# A ranked series of nanobody variants against UPF0122 protein F8154_07075

The target was UPF0122 protein F8154_07075, from Bacillota: MIEKTIKISMLYDFYSPLLTERQRDIIDYYYNQDFSLGEIAEIFSISRQAVYDTIKRTEKIMYEYEERLKLIELYSSRAETIKKTFIQVEQLDKLIKKNAPKEELEEEIRVIKILLTDIHN

The starting binder was a nanobody of 119 residues: EVQLVESGGGLVQAGGSLRLSCAASGFRHPIILMGWYRQAPGKQRVVVASINIDGIATYPDSVKGRFTISRDNAKNTVYLQMNSLKPEDTAVYYCAKFAGQFSGGVTHWGQGTQVTVSS

The predicted pose of the binder on its target:
Amino acid sequence: MIEKTIKISMLYDFYSPLLTERQRDIIDYYYNQDFSLGEIAEIFSISRQAVYDTIKRTEKIMYEYEERLKLIELYSSRAETIKKTFIQVEQLDKLIKKNAPKEELEEEIRVIKILLTDIHN
Amino acid sequence: EVQLVESGGGLVQAGGSLRLSCAASGFRHPIILMGWYRQAPGKQRVVVASINIDGIATYPDSVKGRFTISRDNAKNTVYLQMNSLKPEDTAVYYCAKFAGQFSGGVTHWGQGTQVTVSS
Repeated sequence: MIEKTIKISMLYDFYSPLLTERQRDIIDYYYNQDFSLGEIAEIFSISRQAVYDTIKRTEKIMYEYEERLKLIELYSSRAETIKKTFIQVEQLDKLIKKNAPKEELEEEIRVIKILLTDIHN
Repeated sequence: EVQLVESGGGLVQAGGSLRLSCAASGFRHPIILMGWYRQAPGKQRVVVASINIDGIATYPDSVKGRFTISRDNAKNTVYLQMNSLKPEDTAVYYCAKFAGQFSGGVTHWGQGTQVTVSS
């Protein structure tokens, strides 16, 4: 439930410009505005089943866009590498403060350089 | 019924601190991005902090270093710690839920809580 909602929110943020207006509106009402299927059905004068079917079809379309374009994957990979880099910089600071051996400092610097190369690429 | 309920406002002397809370209830879906806005008398409502479900926070320069937003996902609650308060921080503070992580505006507002900072 939580993982799905987070994934759909990310898909919508990246891929909503590629959806039809009706697809965008129904997804927005359901996931962002927190409307029920019944409330959305009333707004569009269609059945609850038709709302549900539209949501499922739209979700599938957005997953297919991510499979082909991988914009979320790219974003997540860079964000994670930046986080790892900050953790390693903090570790280097600790090693310096406790006068760790030169070899430990050099290894930590090597790890940081690798992480920075990944961000650049 | 979906609700955002603020608490913790009040009167405080300049240099003091306050901690605001916002409890979210009744939402069918996890809240991805929440934040705090404030509205000083005669001015537009402006954002002072936001925080996503992963705990990543954003602040405008005017409050950076003085305000800290945090969230407790288990309680569906966000907090705003306000330190080194100044008279210009006097405003009604509103809790807000955003449409998504990067796009969209505020979809739900709280009723607001008054913060008054005396000189």

The site combined helical target residues (Ile2 to Phe14, Asp28 to Gln33, Glu39 and Tyr75) with a loop running from Asp34 to Ser36. The nanobody's CDR1 lay against target Asp34, Tyr30, Tyr31 and the N-terminal helix, CDR2 reached target Ile6, and CDR3 met target Asp13, Phe14, Asn32, Gln33 and Tyr75.

All structures and binding outcomes here were computed, not measured. Numbering is sequential along each chain and follows no antibody scheme. Each candidate was made by mutating the parent sequence, meaning the best nanobody up to that point.

## 1. Ile53 to Met

Placed in the starting sequence, Ile53 to Met seemed inconsequential for predicted binding. Isoleucine at this CDR2 position rested on target Ile6. The longer methionine also reached target Ile2, and binder Ser103 gained a backbone hydrogen bond to target Asp13. These additions brought no clear benefit, so the parent sequence stayed as it was.

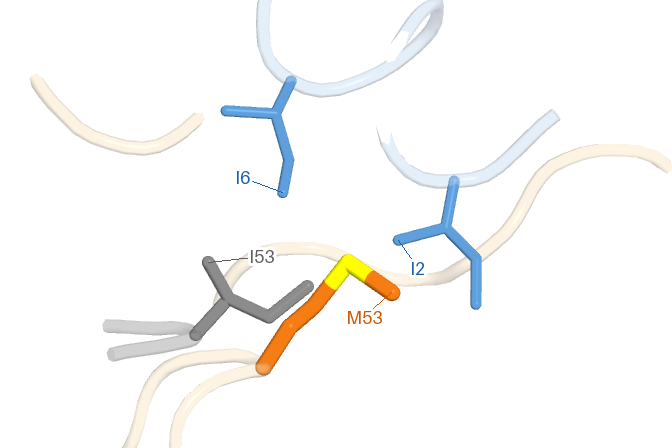
Ile53 to Met beside target Ile2 and Ile6, with the old side chain gray, the new one orange and the target residues blue. Throughout, dashed lines are the polar contacts of just the one model drawn; the description keeps to bonds found in a majority of the models.

## 2. Phe27 to Thr and Ala99 to Tyr

Introduced together, Phe27 to Thr and Ala99 to Tyr were a major setback for predicted binding. Binder Phe27 had lain against target Asp34, and Ala99 against target Asn32, but this candidate could not be placed reliably. Tyrosine may have been too bulky for the alanine's position, though losing the CDR1 ring could also have mattered.

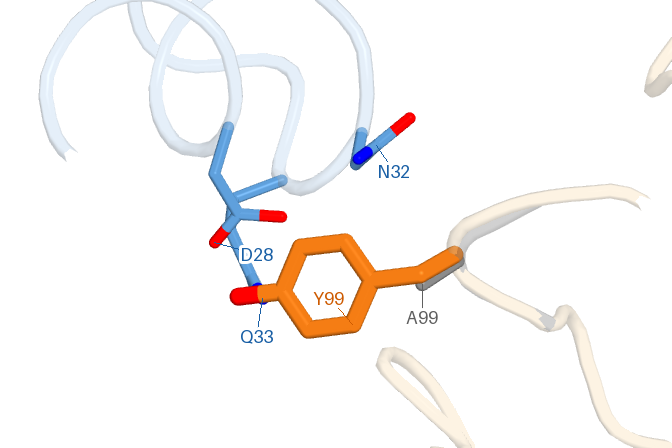
Ala99 to Tyr, laid onto the parent's pose, with target Asp28, Asn32 and Gln33.

## 3. Phe27 to Tyr and Ile53 to Tyr

With Phe27 to Tyr and Ile53 to Tyr, the modelled interaction was strengthened. Tyr27 only grazed target Asp34, where phenylalanine had packed, and binder Val2 now met that aspartate. Position 53 traded its contact with target Ile6 for one with Ile2, a plausible nonpolar partner for an aromatic ring. Neither mutation was tested alone, and both entered the parent sequence.

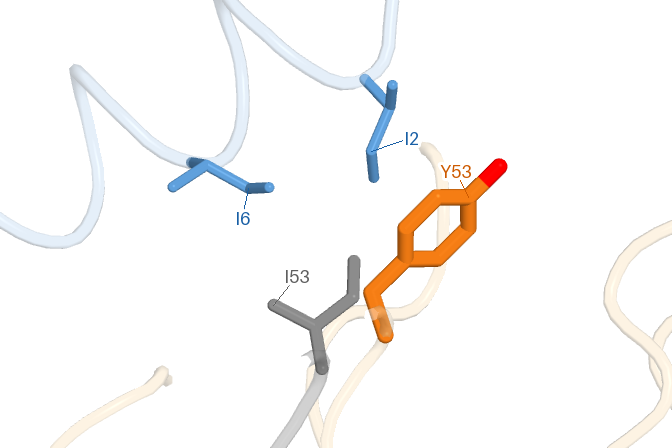
Ile53 to Tyr beside target Ile2 and Ile6.

## 4. Phe102 to Tyr and Thr107 to Lys

The candidate carrying Phe102 to Tyr and Thr107 to Lys was predicted to be a weaker binder than its parent. Tyr102 kept the phenylalanine's contacts with target Met10, Asp13, Phe14 and Tyr75, while position 107 exchanged packing on target Gln33 for a salt bridge to target Asp28. CDR1 gained some packing, but binder Ala99 lost target Asn32. The cost may have come from that loss or from putting a hydroxyl among largely nonpolar neighbours.

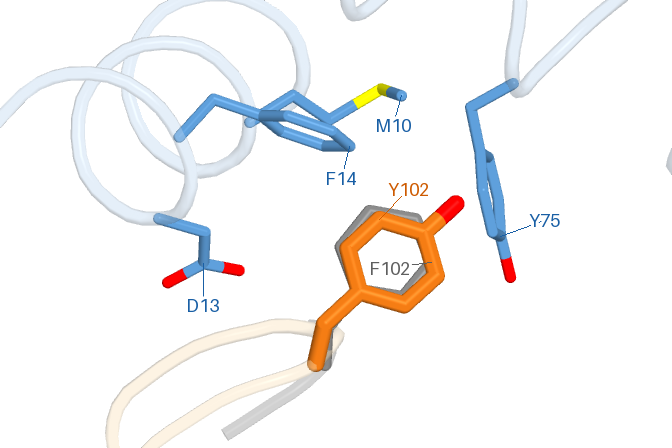
Phe102 to Tyr among target Met10, Asp13, Phe14 and Tyr75.

## 5. His29 to Val

In the parent sequence, His29 to Val appeared highly unfavorable to predicted binding. This CDR1 histidine had nestled against target Tyr30 and Tyr31, hydrogen bonding to the Tyr30 backbone while its own backbone bonded to target Asp34. Valine yielded no trustworthy complex, probably because a short, branched hydrocarbon supplies neither a flat ring nor a side-chain hydrogen bond.

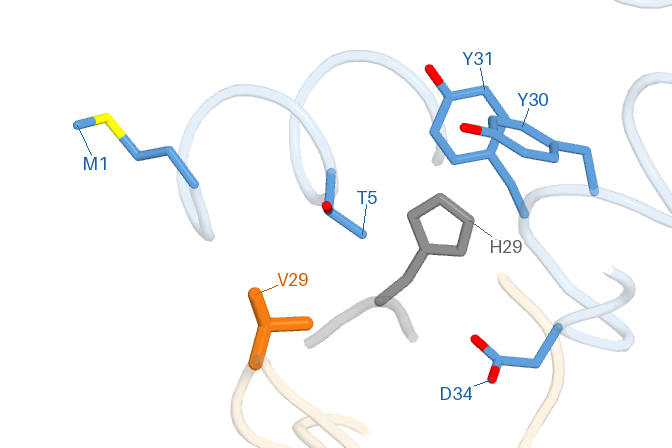
His29 to Val, laid onto the parent's pose, with target Tyr30, Tyr31 and Asp34.

## 6. Arg28 to Asn and Tyr53 to Ser

Arg28 to Asn with Tyr53 to Ser dealt a large setback to modelled binding. Binder Arg28 had hydrogen bonded to target Asp34, lain along Asp34 and Ser36, and formed a salt bridge with target Glu39. Binder Tyr53 had covered target Ile2. No dependable arrangement emerged, and shortening either side chain could have been responsible.

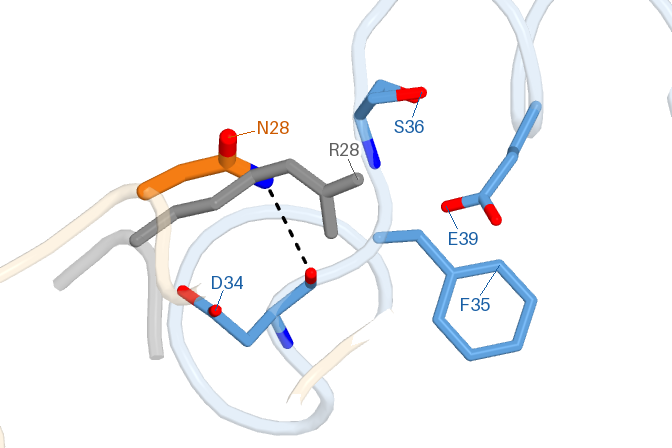
Arg28 to Asn near target Asp34, Phe35, Ser36 and Glu39.

## 7. Arg28 to Asn and Ala99 to Ser

In the candidate combining Arg28 to Asn and Ala99 to Ser, the predicted interaction was greatly weakened. Its position on the target was uncertain. Asparagine lacks the charge and length that had reached target Glu39, while serine added a hydroxyl where alanine had met target Asn32. Two poor results with Asn28 cast suspicion on losing the arginine, although neither isolated it.

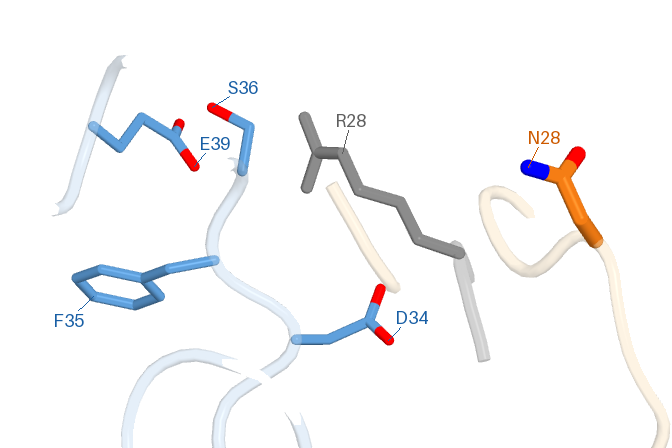
Arg28 to Asn, laid onto the parent's pose, with target Asp34, Ser36 and Glu39.

## 8. Tyr27 to Phe and Arg28 to Thr

Tyr27 to Phe with Arg28 to Thr made a weaker predicted binder than the parent sequence. Phe27 restored packing on target Asp34, and Thr28 hydrogen bonded to that residue through both backbone and side chain. However, the arginine's packing along the target loop and its salt bridge to target Glu39 were gone. That loss was a plausible cause, though the reversion at position 27 may have contributed.

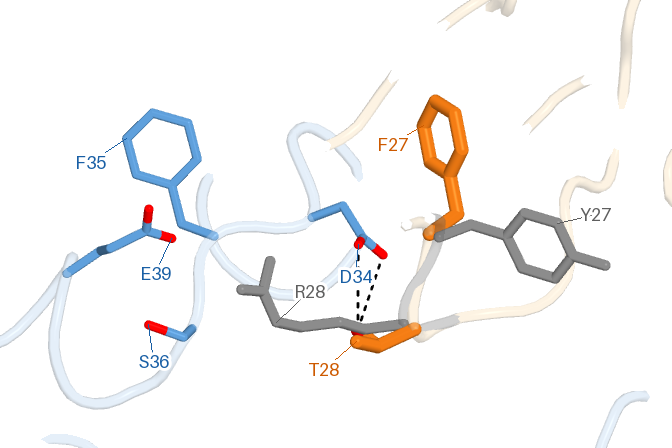
Arg28 to Thr and Tyr27 to Phe near target Asp34, Ser36 and Glu39.

## 9. Pro30 to Glu and Ser103 to Arg

Pro30 to Glu and Ser103 to Arg together seemed very unfavorable to computed binding. Binder Pro30 had sat on target Ile2 and Thr5, and Ser103 had hydrogen bonded to target Asp13. There was no reliable structure to inspect. Glutamate may have loosened CDR1 and put a charge against a nonpolar surface, or arginine may have crowded the CDR3 contact.

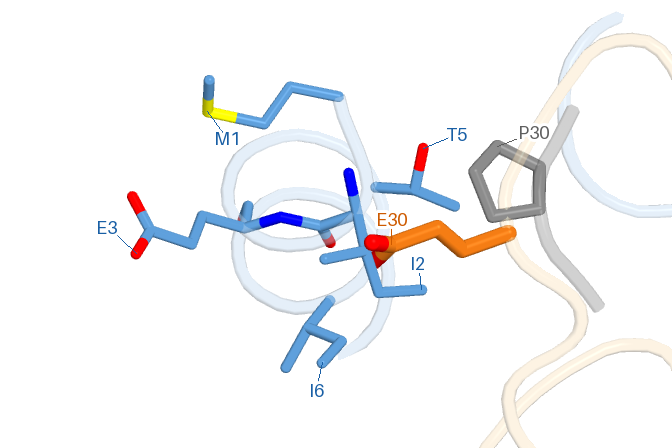
Pro30 to Glu, laid onto the parent's pose, with target Met1, Ile2, Glu3, Thr5 and Ile6.

## 10. Tyr27 to His and His29 to Ser

Introduced into this binder, Tyr27 to His and His29 to Ser were a severe setback for predicted binding, and the docking was unresolved. Binder Tyr27 had only brushed target Asp34, whereas His29 had engaged target Tyr30 and Tyr31 as well. Given the valine result, removing the ring at position 29 was the likelier cause.

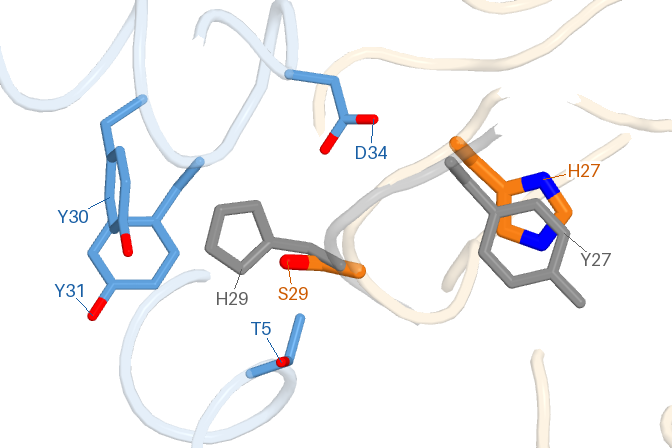
His29 to Ser and Tyr27 to His near target Thr5, Tyr30, Tyr31 and Asp34.

## 11. His29 to Phe and Tyr53 to Phe

With His29 to Phe and Tyr53 to Phe, the modelled interaction was sharply weakened, and no convincing complex formed. Both positions stayed aromatic. Position 53, which had faced target Ile2, lost only a hydroxyl, while position 29 lost the ring nitrogens that allowed a hydrogen bond to the target Tyr30 backbone. This suggested that a ring alone was insufficient there.

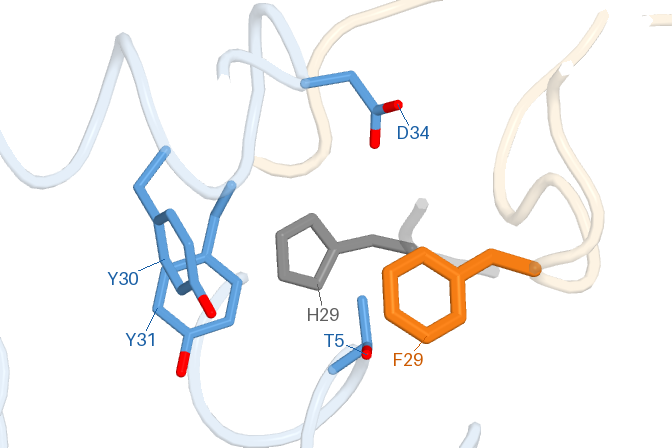
His29 to Phe, laid onto the parent's pose, with target Thr5, Tyr30, Tyr31 and Asp34.

## 12. His29 to Phe and Ala99 to Gly

The candidate with His29 to Phe and Ala99 to Gly was predicted to be a far weaker binder, and its placement was again doubtful. Glycine removed the methyl group beside target Asn32 and may have made CDR3 more flexible. Still, the shared mutation in this candidate and the previous one pointed toward Phe29.

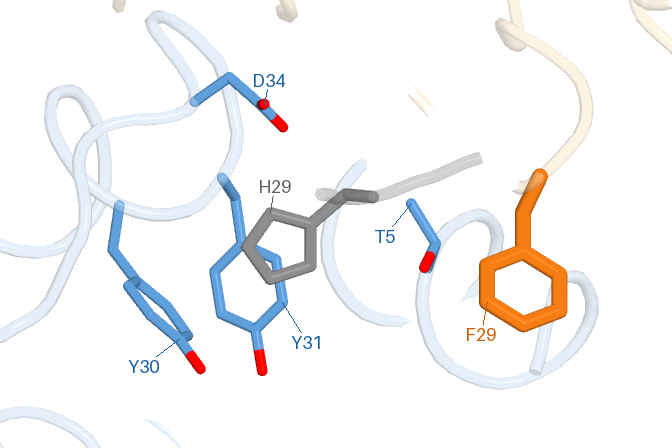
His29 to Phe near target Tyr30, Tyr31 and Asp34, overlaid on the parent's pose.

## 13. Phe102 to Val

On its own, Phe102 to Val appeared unfavorable to predicted binding. Valine retained packing on target Met10, Asp13 and Tyr75 and the backbone hydrogen bond to Asp13, but no longer reached target Phe14. Binder Thr107 also lost its contact with target Gln33. The larger ring probably filled this partly aromatic patch better.

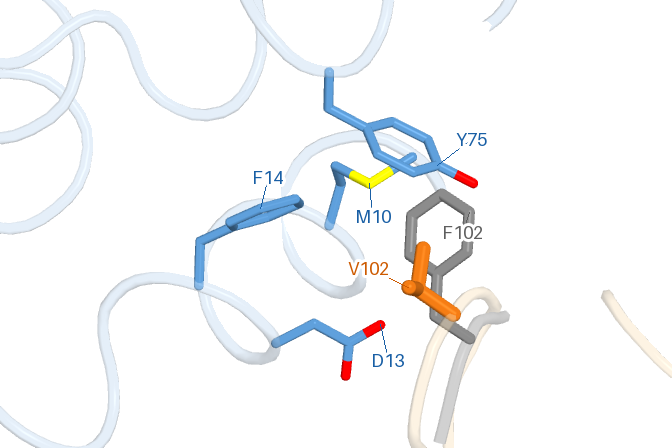
Phe102 to Val among target Met10, Asp13, Phe14 and Tyr75.

## 14. Ser103 to Ala and Gly105 to Arg

Introduced into CDR3, Ser103 to Ala and Gly105 to Arg were an improvement for predicted binding. Ala103 gave up the hydrogen bond to target Asp13, while Arg105 formed a salt bridge to target Asp28 where glycine had made no lasting contact. Binder Gln101 gained contacts with target Ile6 and Ser9, and binder Pro30 with target Met1. Binder Phe102 lost its backbone bond to target Asp13, and Thr107 left target Gln33.

The new charge pair may have outweighed the losses, but the mutations were not separated. Both were carried forward.

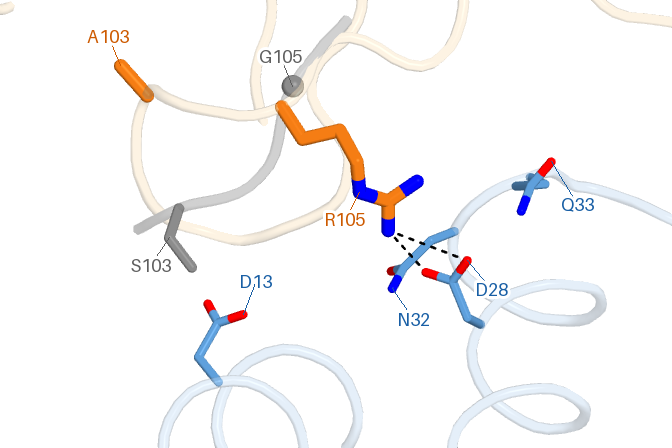
Gly105 to Arg and Ser103 to Ala with target Asp13, Asp28, Asn32 and Gln33.

## 15. Gln101 to Tyr

In the Gln101 to Tyr candidate, the computed interaction was strengthened. Glutamine had hydrogen bonded to target Ile6, Ser9 and Asp13 and packed on Ser9 and Met10. Of those bonds, tyrosine kept only the one from its backbone to Asp13, but its packing extended to Ile6. Binder Ile32, Tyr53 and Gly100 gained contacts with target Ser9, Ile6 and Asn32, respectively, while Phe102 stopped packing on target Asp13. A broad ring apparently suited this helical face, and Tyr101 joined the parent sequence.

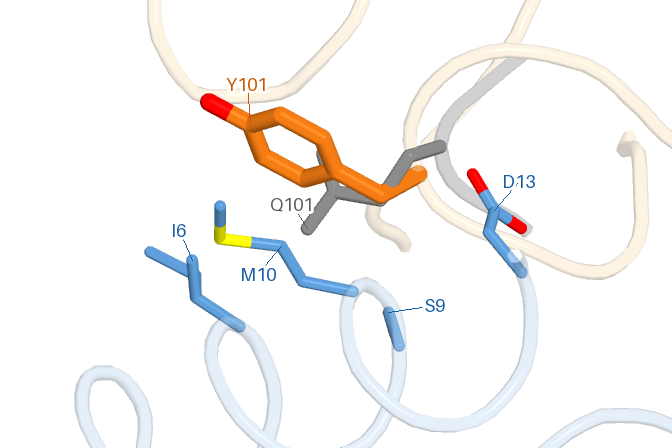
Gln101 to Tyr against target Ile6, Ser9, Met10 and Asp13.

## 16. Tyr101 to Met and Thr107 to Leu

Tyr101 to Met with Thr107 to Leu gave a much weaker predicted binder than the parent sequence. Met101 kept the tyrosine's partners, and Leu107, like threonine, touched target Asn32, so the direct contacts did not explain the drop. Binder Tyr27 replaced Val2 against target Asp34, while binder Ile32 and Tyr53 lost target Ser9 and Ile6. The ring may have helped organize its neighbours, but leucine could not be excluded as the cause.

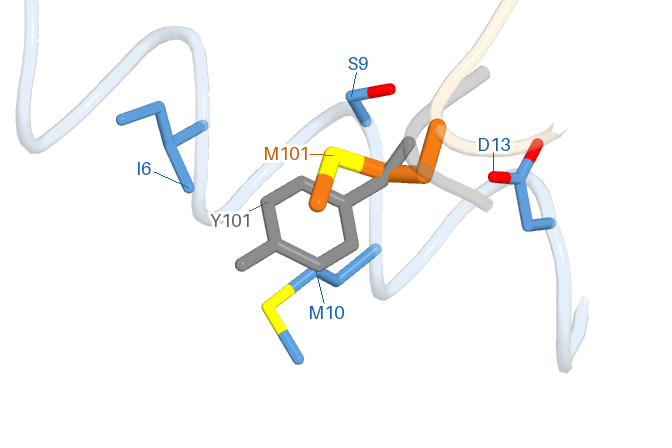
Tyr101 to Met against target Ile6, Ser9, Met10 and Asp13.

## 17. His29 to Tyr

Placed in the parent sequence, His29 to Tyr seemed unfavorable to modelled binding. Tyrosine still packed on target Tyr30, hydrogen bonded to it and kept the backbone bond to target Asp34. It lost the histidine's packing on target Tyr31 and its side-chain bonds to Asp34 and the Tyr30 backbone. The larger polar ring probably could not reproduce that geometry, and histidine was retained.

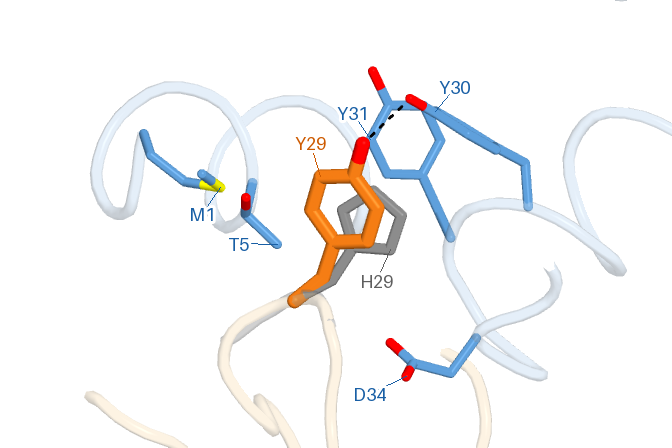
His29 to Tyr near target Met1, Thr5, Tyr30, Tyr31 and Asp34.

## The resulting design and what the target favors

The best design was candidate 15, carrying Phe27 to Tyr, Ile53 to Tyr, Gln101 to Tyr, Ser103 to Ala and Gly105 to Arg. Its predicted binding was far better than that of the starting nanobody, with moderate confidence in the modelled interface.

Its sequence was: EVQLVESGGGLVQAGGSLRLSCAASGYRHPIILMGWYRQAPGKQRVVVASINYDGIATYPDSVKGRFTISRDNAKNTVYLQMNSLKPEDTAVYYCAKFAGYFAGRVTHWGQGTQVTVSS

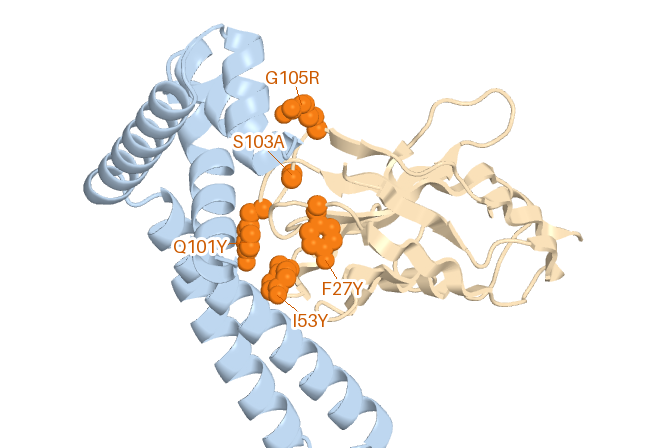
The whole final complex, with the target pale blue, the binder pale orange and the side chains that differ from the start as orange spheres.

In CDR1, the predictions favored a long, positive arginine at position 28, lying along the target's Asp34 loop and reaching Glu39. They favored a compact, hydrogen-bonding histidine at 29 against target Tyr30 and Tyr31. Binder Pro30, Ile32 and Tyr53 covered the start of the target's N-terminal helix. In CDR3, the preference was for aromatic rings, with Tyr101 across target Ile6, Ser9 and Met10, and Phe102 against target Phe14 and Tyr75. A small Ala99 beside target Asn32 and a positive Arg105 opposite target Asp28 completed the favored arrangement.

The evidence was cleanest at binder positions 29, 101 and 102, where single mutations were compared, while the other preferences rested on paired changes or contacts alone. The predictions argued against replacing His29 or shrinking Phe102 and, more tentatively, against shortening Arg28 or altering Pro30 and Ala99. Extra contacts did not assure better predicted binding, even when they included a new salt bridge.